# Mutating a minibinder against an alkyl hydroperoxide reductase family protein

The target is alkyl hydroperoxide reductase/thiol specific antioxidant/Mal allergen from Fimbriimonas ginsengisoli, or possibly one domain of it.

Target sequence: MTIDGRQIFIRDLRNQGAPFFLYFINDRDNLSSRASTEINRMVRGYGKSKAKWYAISNAPADRARSYVVEFKPPYQVLMDDHLSTIQAFGIQNAPAVVMIDREGKVAKIWKGFSGPMLKDLNRTVARVNGKRVRWYDFSRAPSVTTFGEPFIQSRPGAG

Starting binder: MSPEEVRELVQSNLDLAILAIGFALSNSKKERRSYRRQLFRELRKRGASDEEIDAYLAEFEKAYRKQ

In silico complex, binder last:
Amino acid sequence: MTIDGRQIFIRDLRNQGAPFFLYFINDRDNLSSRASTEINRMVRGYGKSKAKWYAISNAPADRARSYVVEFKPPYQVLMDDHLSTIQAFGIQNAPAVVMIDREGKVAKIWKGFSGPMLKDLNRTVARVNGKRVRWYDFSRAPSVTTFGEPFIQSRPGAG
Amino acid sequence: MSPEEVRELVQSNLDLAILAIGFALSNSKKERRSYRRQLFRELRKRGASDEEIDAYLAEFEKAYRKQ
């Protein structure tokens, strides 16, 4: 799915009667890569669910494809290399997760990365999908909220 | 309200965010005008003045147009 298709796609998700998650990633950010490992395990663990996930990446197409090959994410990765979606939701640093409720409102934002952040995200994901909270060992995540690199537009020739 | 409060409204509402994104990404003058018009209409309903909305759009456009 291309960035142009994302706009129509976001509108369609609002009409499905379920909340959905936007996961903001920076592919040049080590903390975002570590967060992806934990978040992808969590998302896979709940399997098929009504509350869909989409990653929003500041990377150009070739690096976004490399992310997909490396992490095999359980969600689609959408490009935002001009930062329009990132800016529209007010996201400054990777990683971040935004939950959009059935009415199209931002219901919750998880900024940065930590074990407590993952625990709270996990409870919310279980609840919105109507599933029992699954246990995960988040001890490898930072104990306090840690922020990755700020989002910046990809430079010409950098990717 | 202030341009910062306009920004917060857009950041908290998918419908407003979609209009701002559409404005920024449109390749057509017709589509861009349509998104701008719709965004003004929705923000006016929420109490924003035309000046505040113009300030928000100017800041938004500068940020994504910078290289």

Every structure here, and every gain, loss or tie, is a computational estimate rather than a measurement.

## 1. L14H and D15E

Taken together, L14H and D15E are predicted to disfavor binding. Both lie in the binder's second helix. Neither the starting design nor this variant settles into a reliable position on the target, so contacts cannot explain the loss.

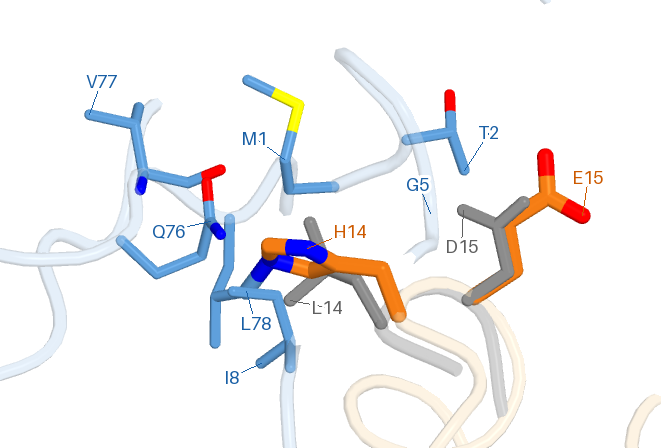
L14H and D15E near target I8, V77 and L78, with the old binder overlaid on the new pose (old side chains gray, new ones orange, target residues blue). Dashes in these pictures mark polar contacts in a single prediction; some don't hold up in repeat predictions, and the text doesn't count them.

## 2. Q67N

After Q67N, the binder is expected to match the running best in affinity. The mutation shortens the amide side chain at the binder's C-terminus. Placement on the target remains uncertain, and the starting design stays.

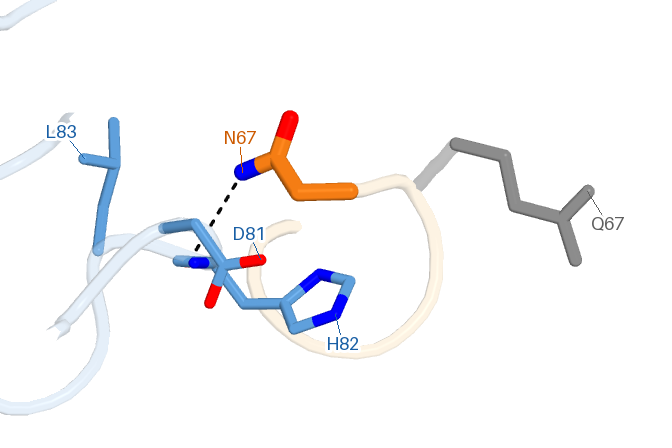
Q67N near target D81, H82 and L83, with the old binder overlaid on the new pose.

## 3. L25R

L25R probably leaves the binder holding the target more tightly, as modelled. A credible pose now emerges, with this helix 2 arginine resting against target S84. A long, charged side chain may suit that polar surface better than leucine. The variant becomes the running best.

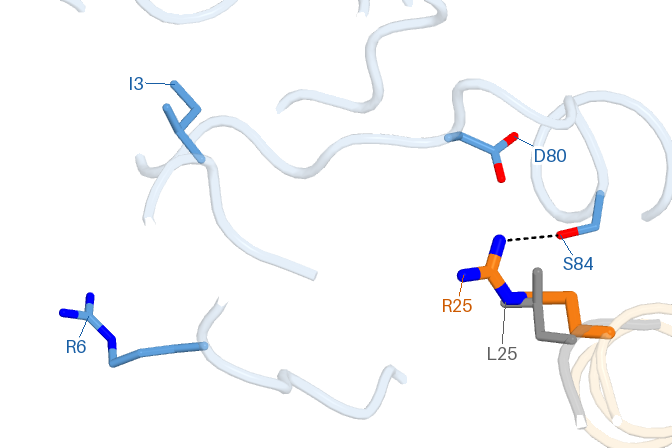
L25R with target R6, D80 and S84.

## 4. R25F

Following R25F, the binder is predicted to bind far more weakly. The arginine lay against target S84, but with phenylalanine the whole pose becomes unreliable. Like the original leucine, the hydrophobic ring seems a poor match here, so R25 stays.

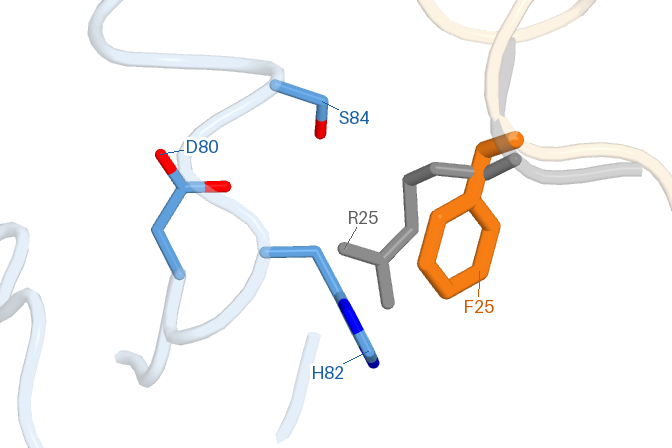
R25F with target D80, H82 and S84.

## 5. L14F

On its own, L14F appears to favor binding strongly in the prediction. The binder's leucine, in helix 2, already touches target I10, R14, F20, I100 and G104, with a backbone-to-backbone hydrogen bond to G104. Phenylalanine keeps all this and also reaches target R11 and F89, while binder D15 gains contact with target R14. The larger ring likely fills this mostly hydrophobic pocket more completely. F14 is carried forward.

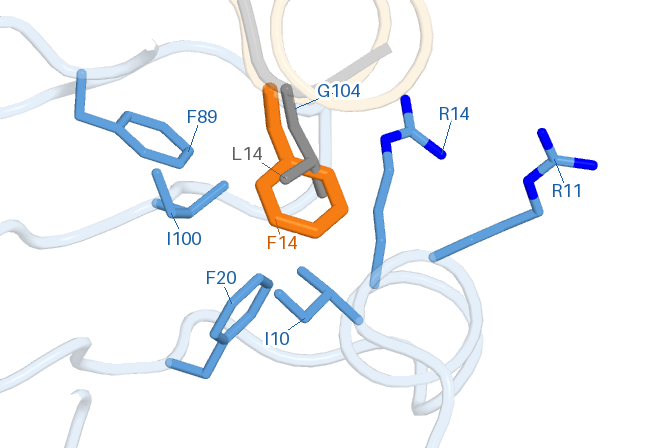
L14F among target I10, R11, R14, F20, F89, I100 and G104.

## 6. D15Y

After D15Y, the binder shows a large predicted loss of affinity relative to the running best. Binder D15 forms a salt bridge with target R14, beside the pocket. Tyrosine replaces the charge with bulk, and no dependable pose remains. The charge pair may help position helix 2.

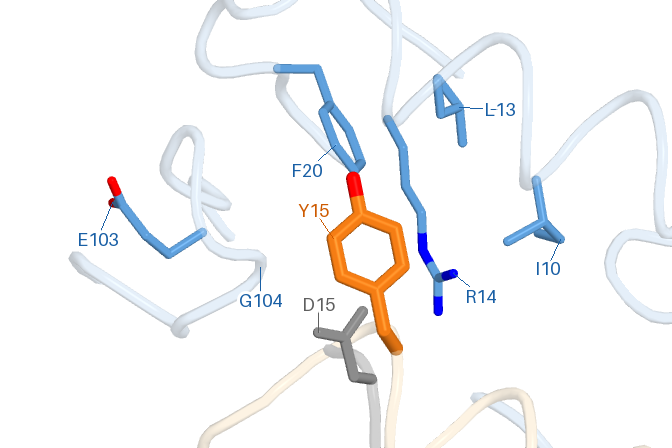
D15Y with target I10, R14 and E103.

## 7. I18D and Y35E

Together, I18D and Y35E probably leave the binder much less tightly bound in the model. In helix 2, D18 keeps isoleucine's contacts with target I10 and R11 and adds a salt bridge to R11. In helix 3, E35 loses the tyrosine's light touch on that arginine. Binder F14 also loses contact with target R14 and F89, and binder D15 no longer lies as closely against R14.

The new salt bridge may not repay the cost of putting charge beside a hydrophobic pocket, though neither mutation can be blamed alone.

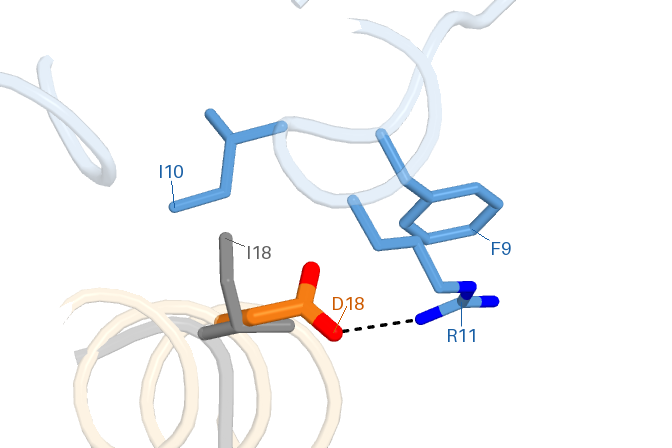
I18D with target F9, I10 and R11.

## 8. R25Y and A63V

With R25Y and A63V, the binder is expected to bind more weakly. Binder R25 touches and hydrogen-bonds to target S84, whereas tyrosine lies against target H82 instead. In helix 4, valine firms up alanine's slight contact with target Q87. Losing the arginine is a plausible cause, given R25F, but valine's share is unknown.

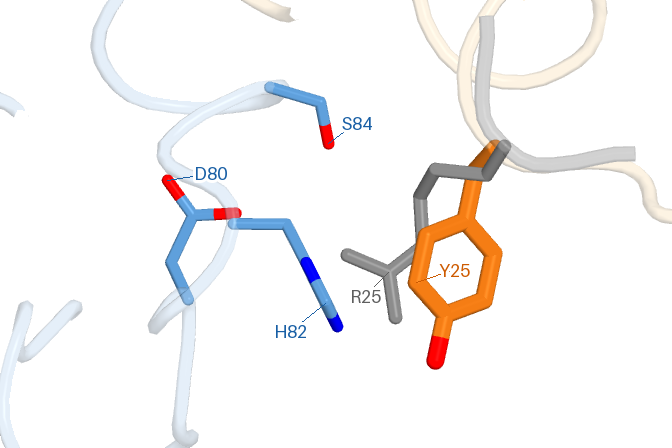
R25Y with target D80, H82 and S84.

## 9. N13S and I18M

As a pair, N13S and I18M are predicted to favor binding. In the loop before helix 2, serine grazes target G104 and V106, just as asparagine does. Methionine keeps isoleucine's contacts with target I10 and R11 and extends to F89, perhaps because its flexible chain reaches farther.

Elsewhere, binder R25 trades its packing against target S84 for a salt bridge with D81, and binder Y64 gains a hydrogen bond to that same aspartate. Binder D15 loses some packing against target R14. The credit cannot be divided, and both mutations enter the running best.

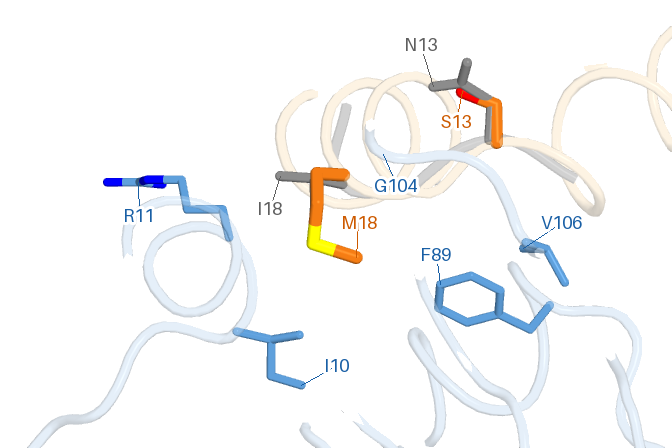
I18M and N13S with target I10, R11, F89, G104 and V106.

## 10. S13F and F60S

After S13F and F60S, predicted affinity falls far below the running best, and the pose is no longer trustworthy. Binder F60, in helix 4, rests on target Q87 and A88 and has a backbone hydrogen bond with Q87. Serine removes most of that packing surface, while a ring at binder position 13 might crowd the loop near target G104 and V106. Either could be responsible.

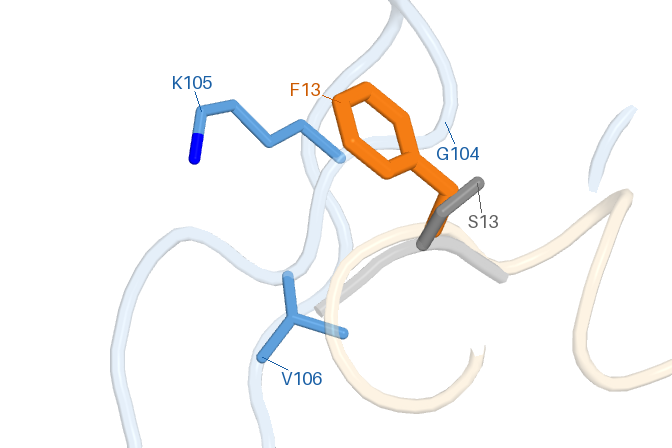
S13F with target G104, K105 and V106.

## 11. A63G

A63G probably leaves the binder much less tightly bound, as computed. Both residues only brush target Q87, so the local contact explains little. However, binder R25 and Y64 lose their bonds to target D81, with R25 moving against S84 and Y64 gaining a backbone hydrogen bond with Q87. Glycine favors helices less than alanine does and may unsettle the end of helix 4.

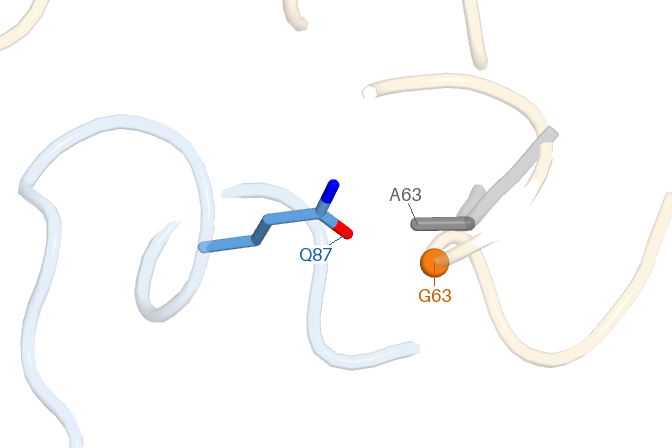
A63G with target Q87.

## 12. F14Q

Following F14Q, the binder is predicted to bind far more weakly. Phenylalanine sits deep among target I10, F20, F89 and I100, and with glutamine the model cannot place the binder reliably. A polar amide likely suits this pocket poorly, consistent with the earlier loss in the variant containing L14H.

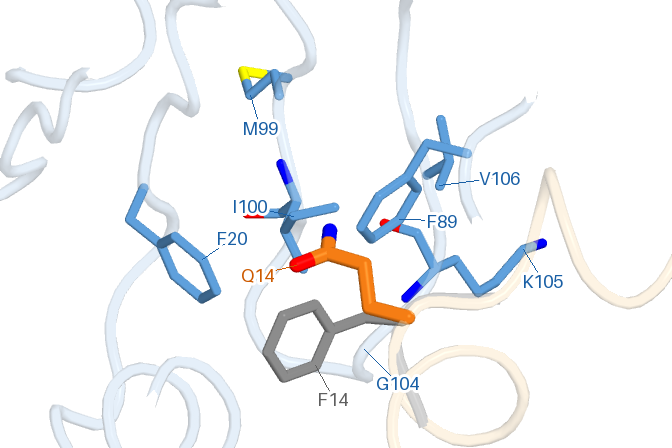
F14Q overlaid on the earlier design's pose, with target F20, F89, I100 and G104.

## 13. R25K and Q67N

Taken together, R25K and Q67N appear binding-neutral in the prediction. Lysine touches target D81 without arginine's salt bridge. Asparagine keeps glutamine's contacts with target H82 and L83 and adds a backbone hydrogen bond with R155. The effects may cancel or both be small, and the running best is unchanged.

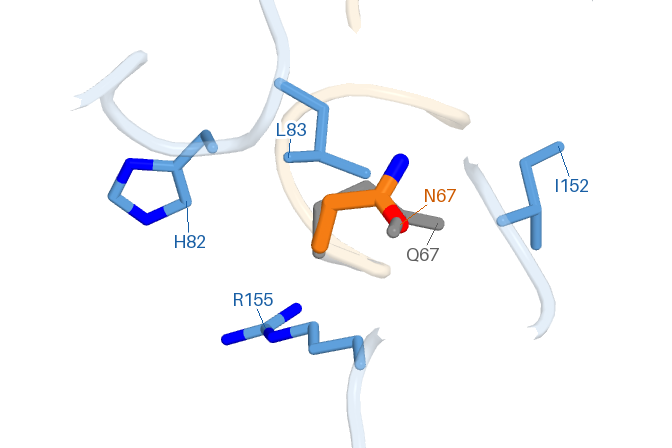
Q67N with target H82, L83, I152 and R155.

## 14. S13T

After S13T, the binder shows a large computed loss in affinity. Threonine skims target G104 and V106 as serine does, so those contacts give no explanation. Farther away, binder R25 and Y64 again release target D81 and engage S84 and Q87, respectively, while binder D15 lies closer against target R14. Threonine's branch near the backbone may reshape the loop and shift the binder.

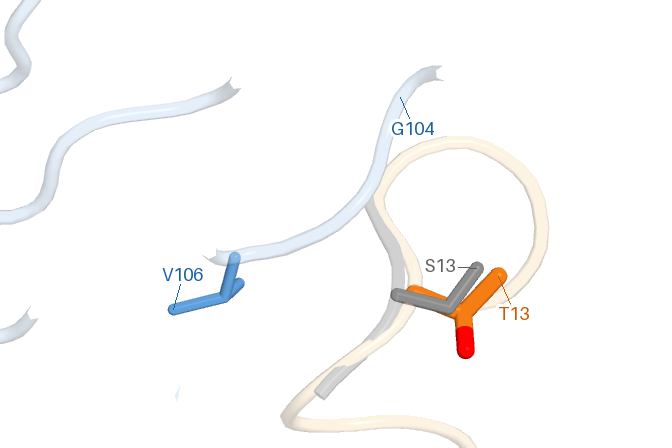
S13T with target G104 and V106.

## 15. R25K

R25K alone probably leaves the modelled binder holding the target just as tightly. The salt bridge with target D81 gives way to a glancing contact, apparently at little cost. Given the poorer results with leucine and aromatic residues, a flexible, positive side chain may matter more than that particular bond. R25 is retained.

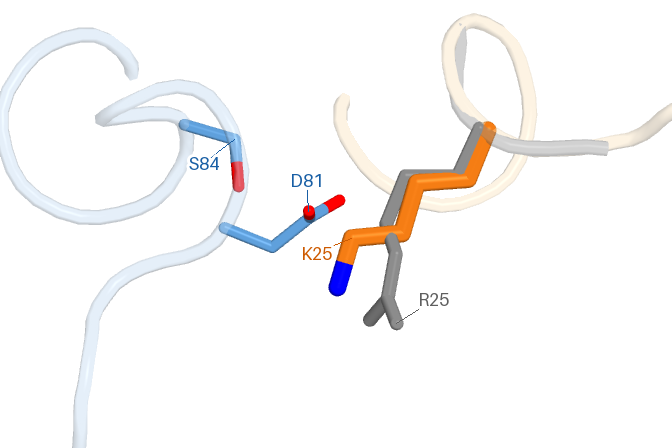
R25K with target D81 and S84.

## 16. Y64F

Following Y64F, the binder is expected to bind much more weakly. The helix 4 ring still lies against target H82 and S84, but the hydrogen bond to D81 and a backbone hydrogen bond with H82 disappear. Binder R25 gains contact with target S84. Since the mutation removes only a hydroxyl, that group's hydrogen bonding likely anchors this end of the interface.

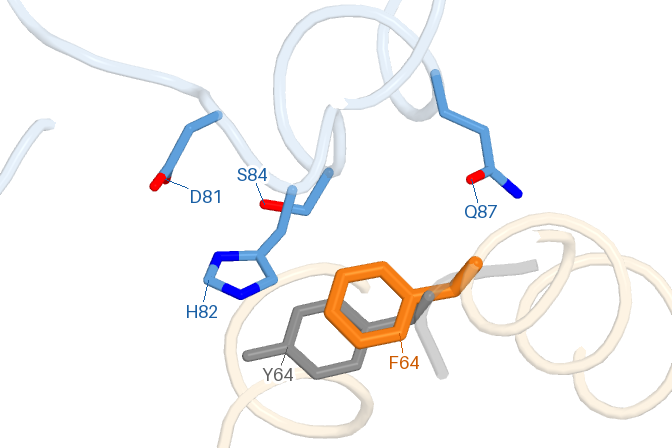
Y64F with target D81, H82, S84 and Q87.

## 17. V10L

Taken on its own, V10L is predicted to be binding-neutral. In helix 1, valine only just reaches target A88, and leucine makes no consistent contact. Binder I21 loses its contact with target T85, and binder R25 its salt bridge with D81, again suggesting that this bridge is dispensable. V10 stays.

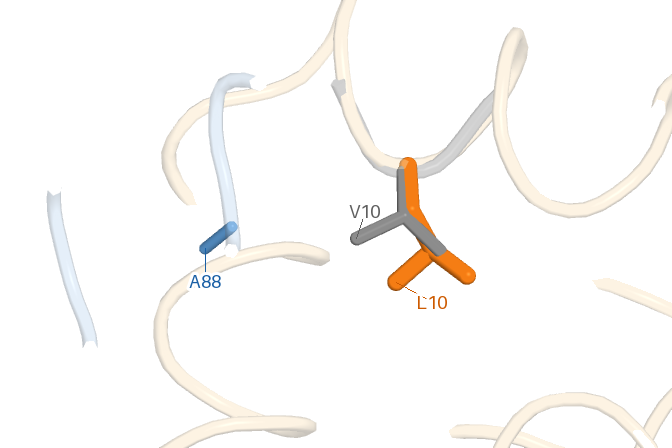
V10L with target A88.

## 18. D15N

After D15N, the binder shows a large predicted loss relative to the running best. Asparagine touches and hydrogen-bonds to target R14 but cannot form aspartate's salt bridge. The two residues are nearly the same shape, which points to the negative charge as important. Charge may not suffice everywhere, since the variant containing D15E also lost ground, though alongside L14H and without a reliable pose.

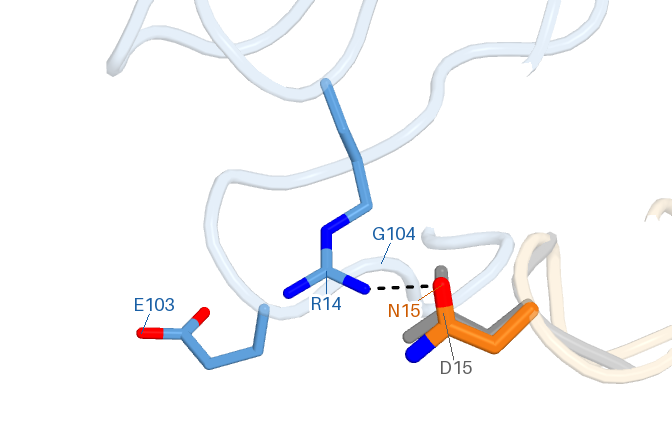
D15N with target R14, E103 and G104.

## What the target wants from a binder

The best design overall comes from variant 9 and carries N13S, L14F, I18M and L25R. It has a confidently modelled interface and is predicted to bind far better than the start.

Final binder: MSPEEVRELVQSSFDLAMLAIGFARSNSKKERRSYRRQLFRELRKRGASDEEIDAYLAEFEKAYRKQ

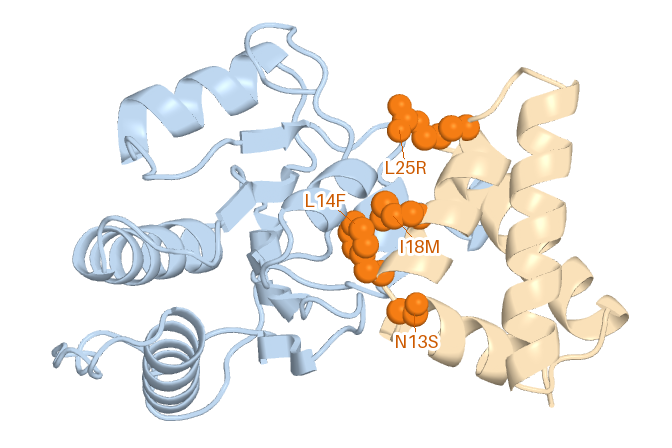
The final complex, with the target pale blue, the binder pale orange and side chains that differ from the start shown as orange spheres.

The predictions favor a large hydrophobic residue, phenylalanine among those tried, at binder position 14, filling the pocket of target I10, F20, F89 and I100. Binder A17, M18, I21 and F60 add nonpolar contacts nearby, and the backbones of binder S12 and F14 hydrogen-bond to target V106 and G104.

Around this core, they favor aspartate at binder position 15 facing target R14, tyrosine at 64 bonding to target D81 and H82, and arginine or lysine at 25 near target D81 and S84. Serine at binder position 13 and alanine at 63 are worth keeping despite their slight contacts, while positions 10 and 67 tolerate the conservative swaps tried.

The predictions argue against a polar residue at binder position 14, a neutral one at 15, threonine at 13, an aromatic ring at 25, glycine at 63 and loss of the hydroxyl at 64. Acids at 18 and 35, and S13F with F60S, are also disfavored, though each was tried only as a pair.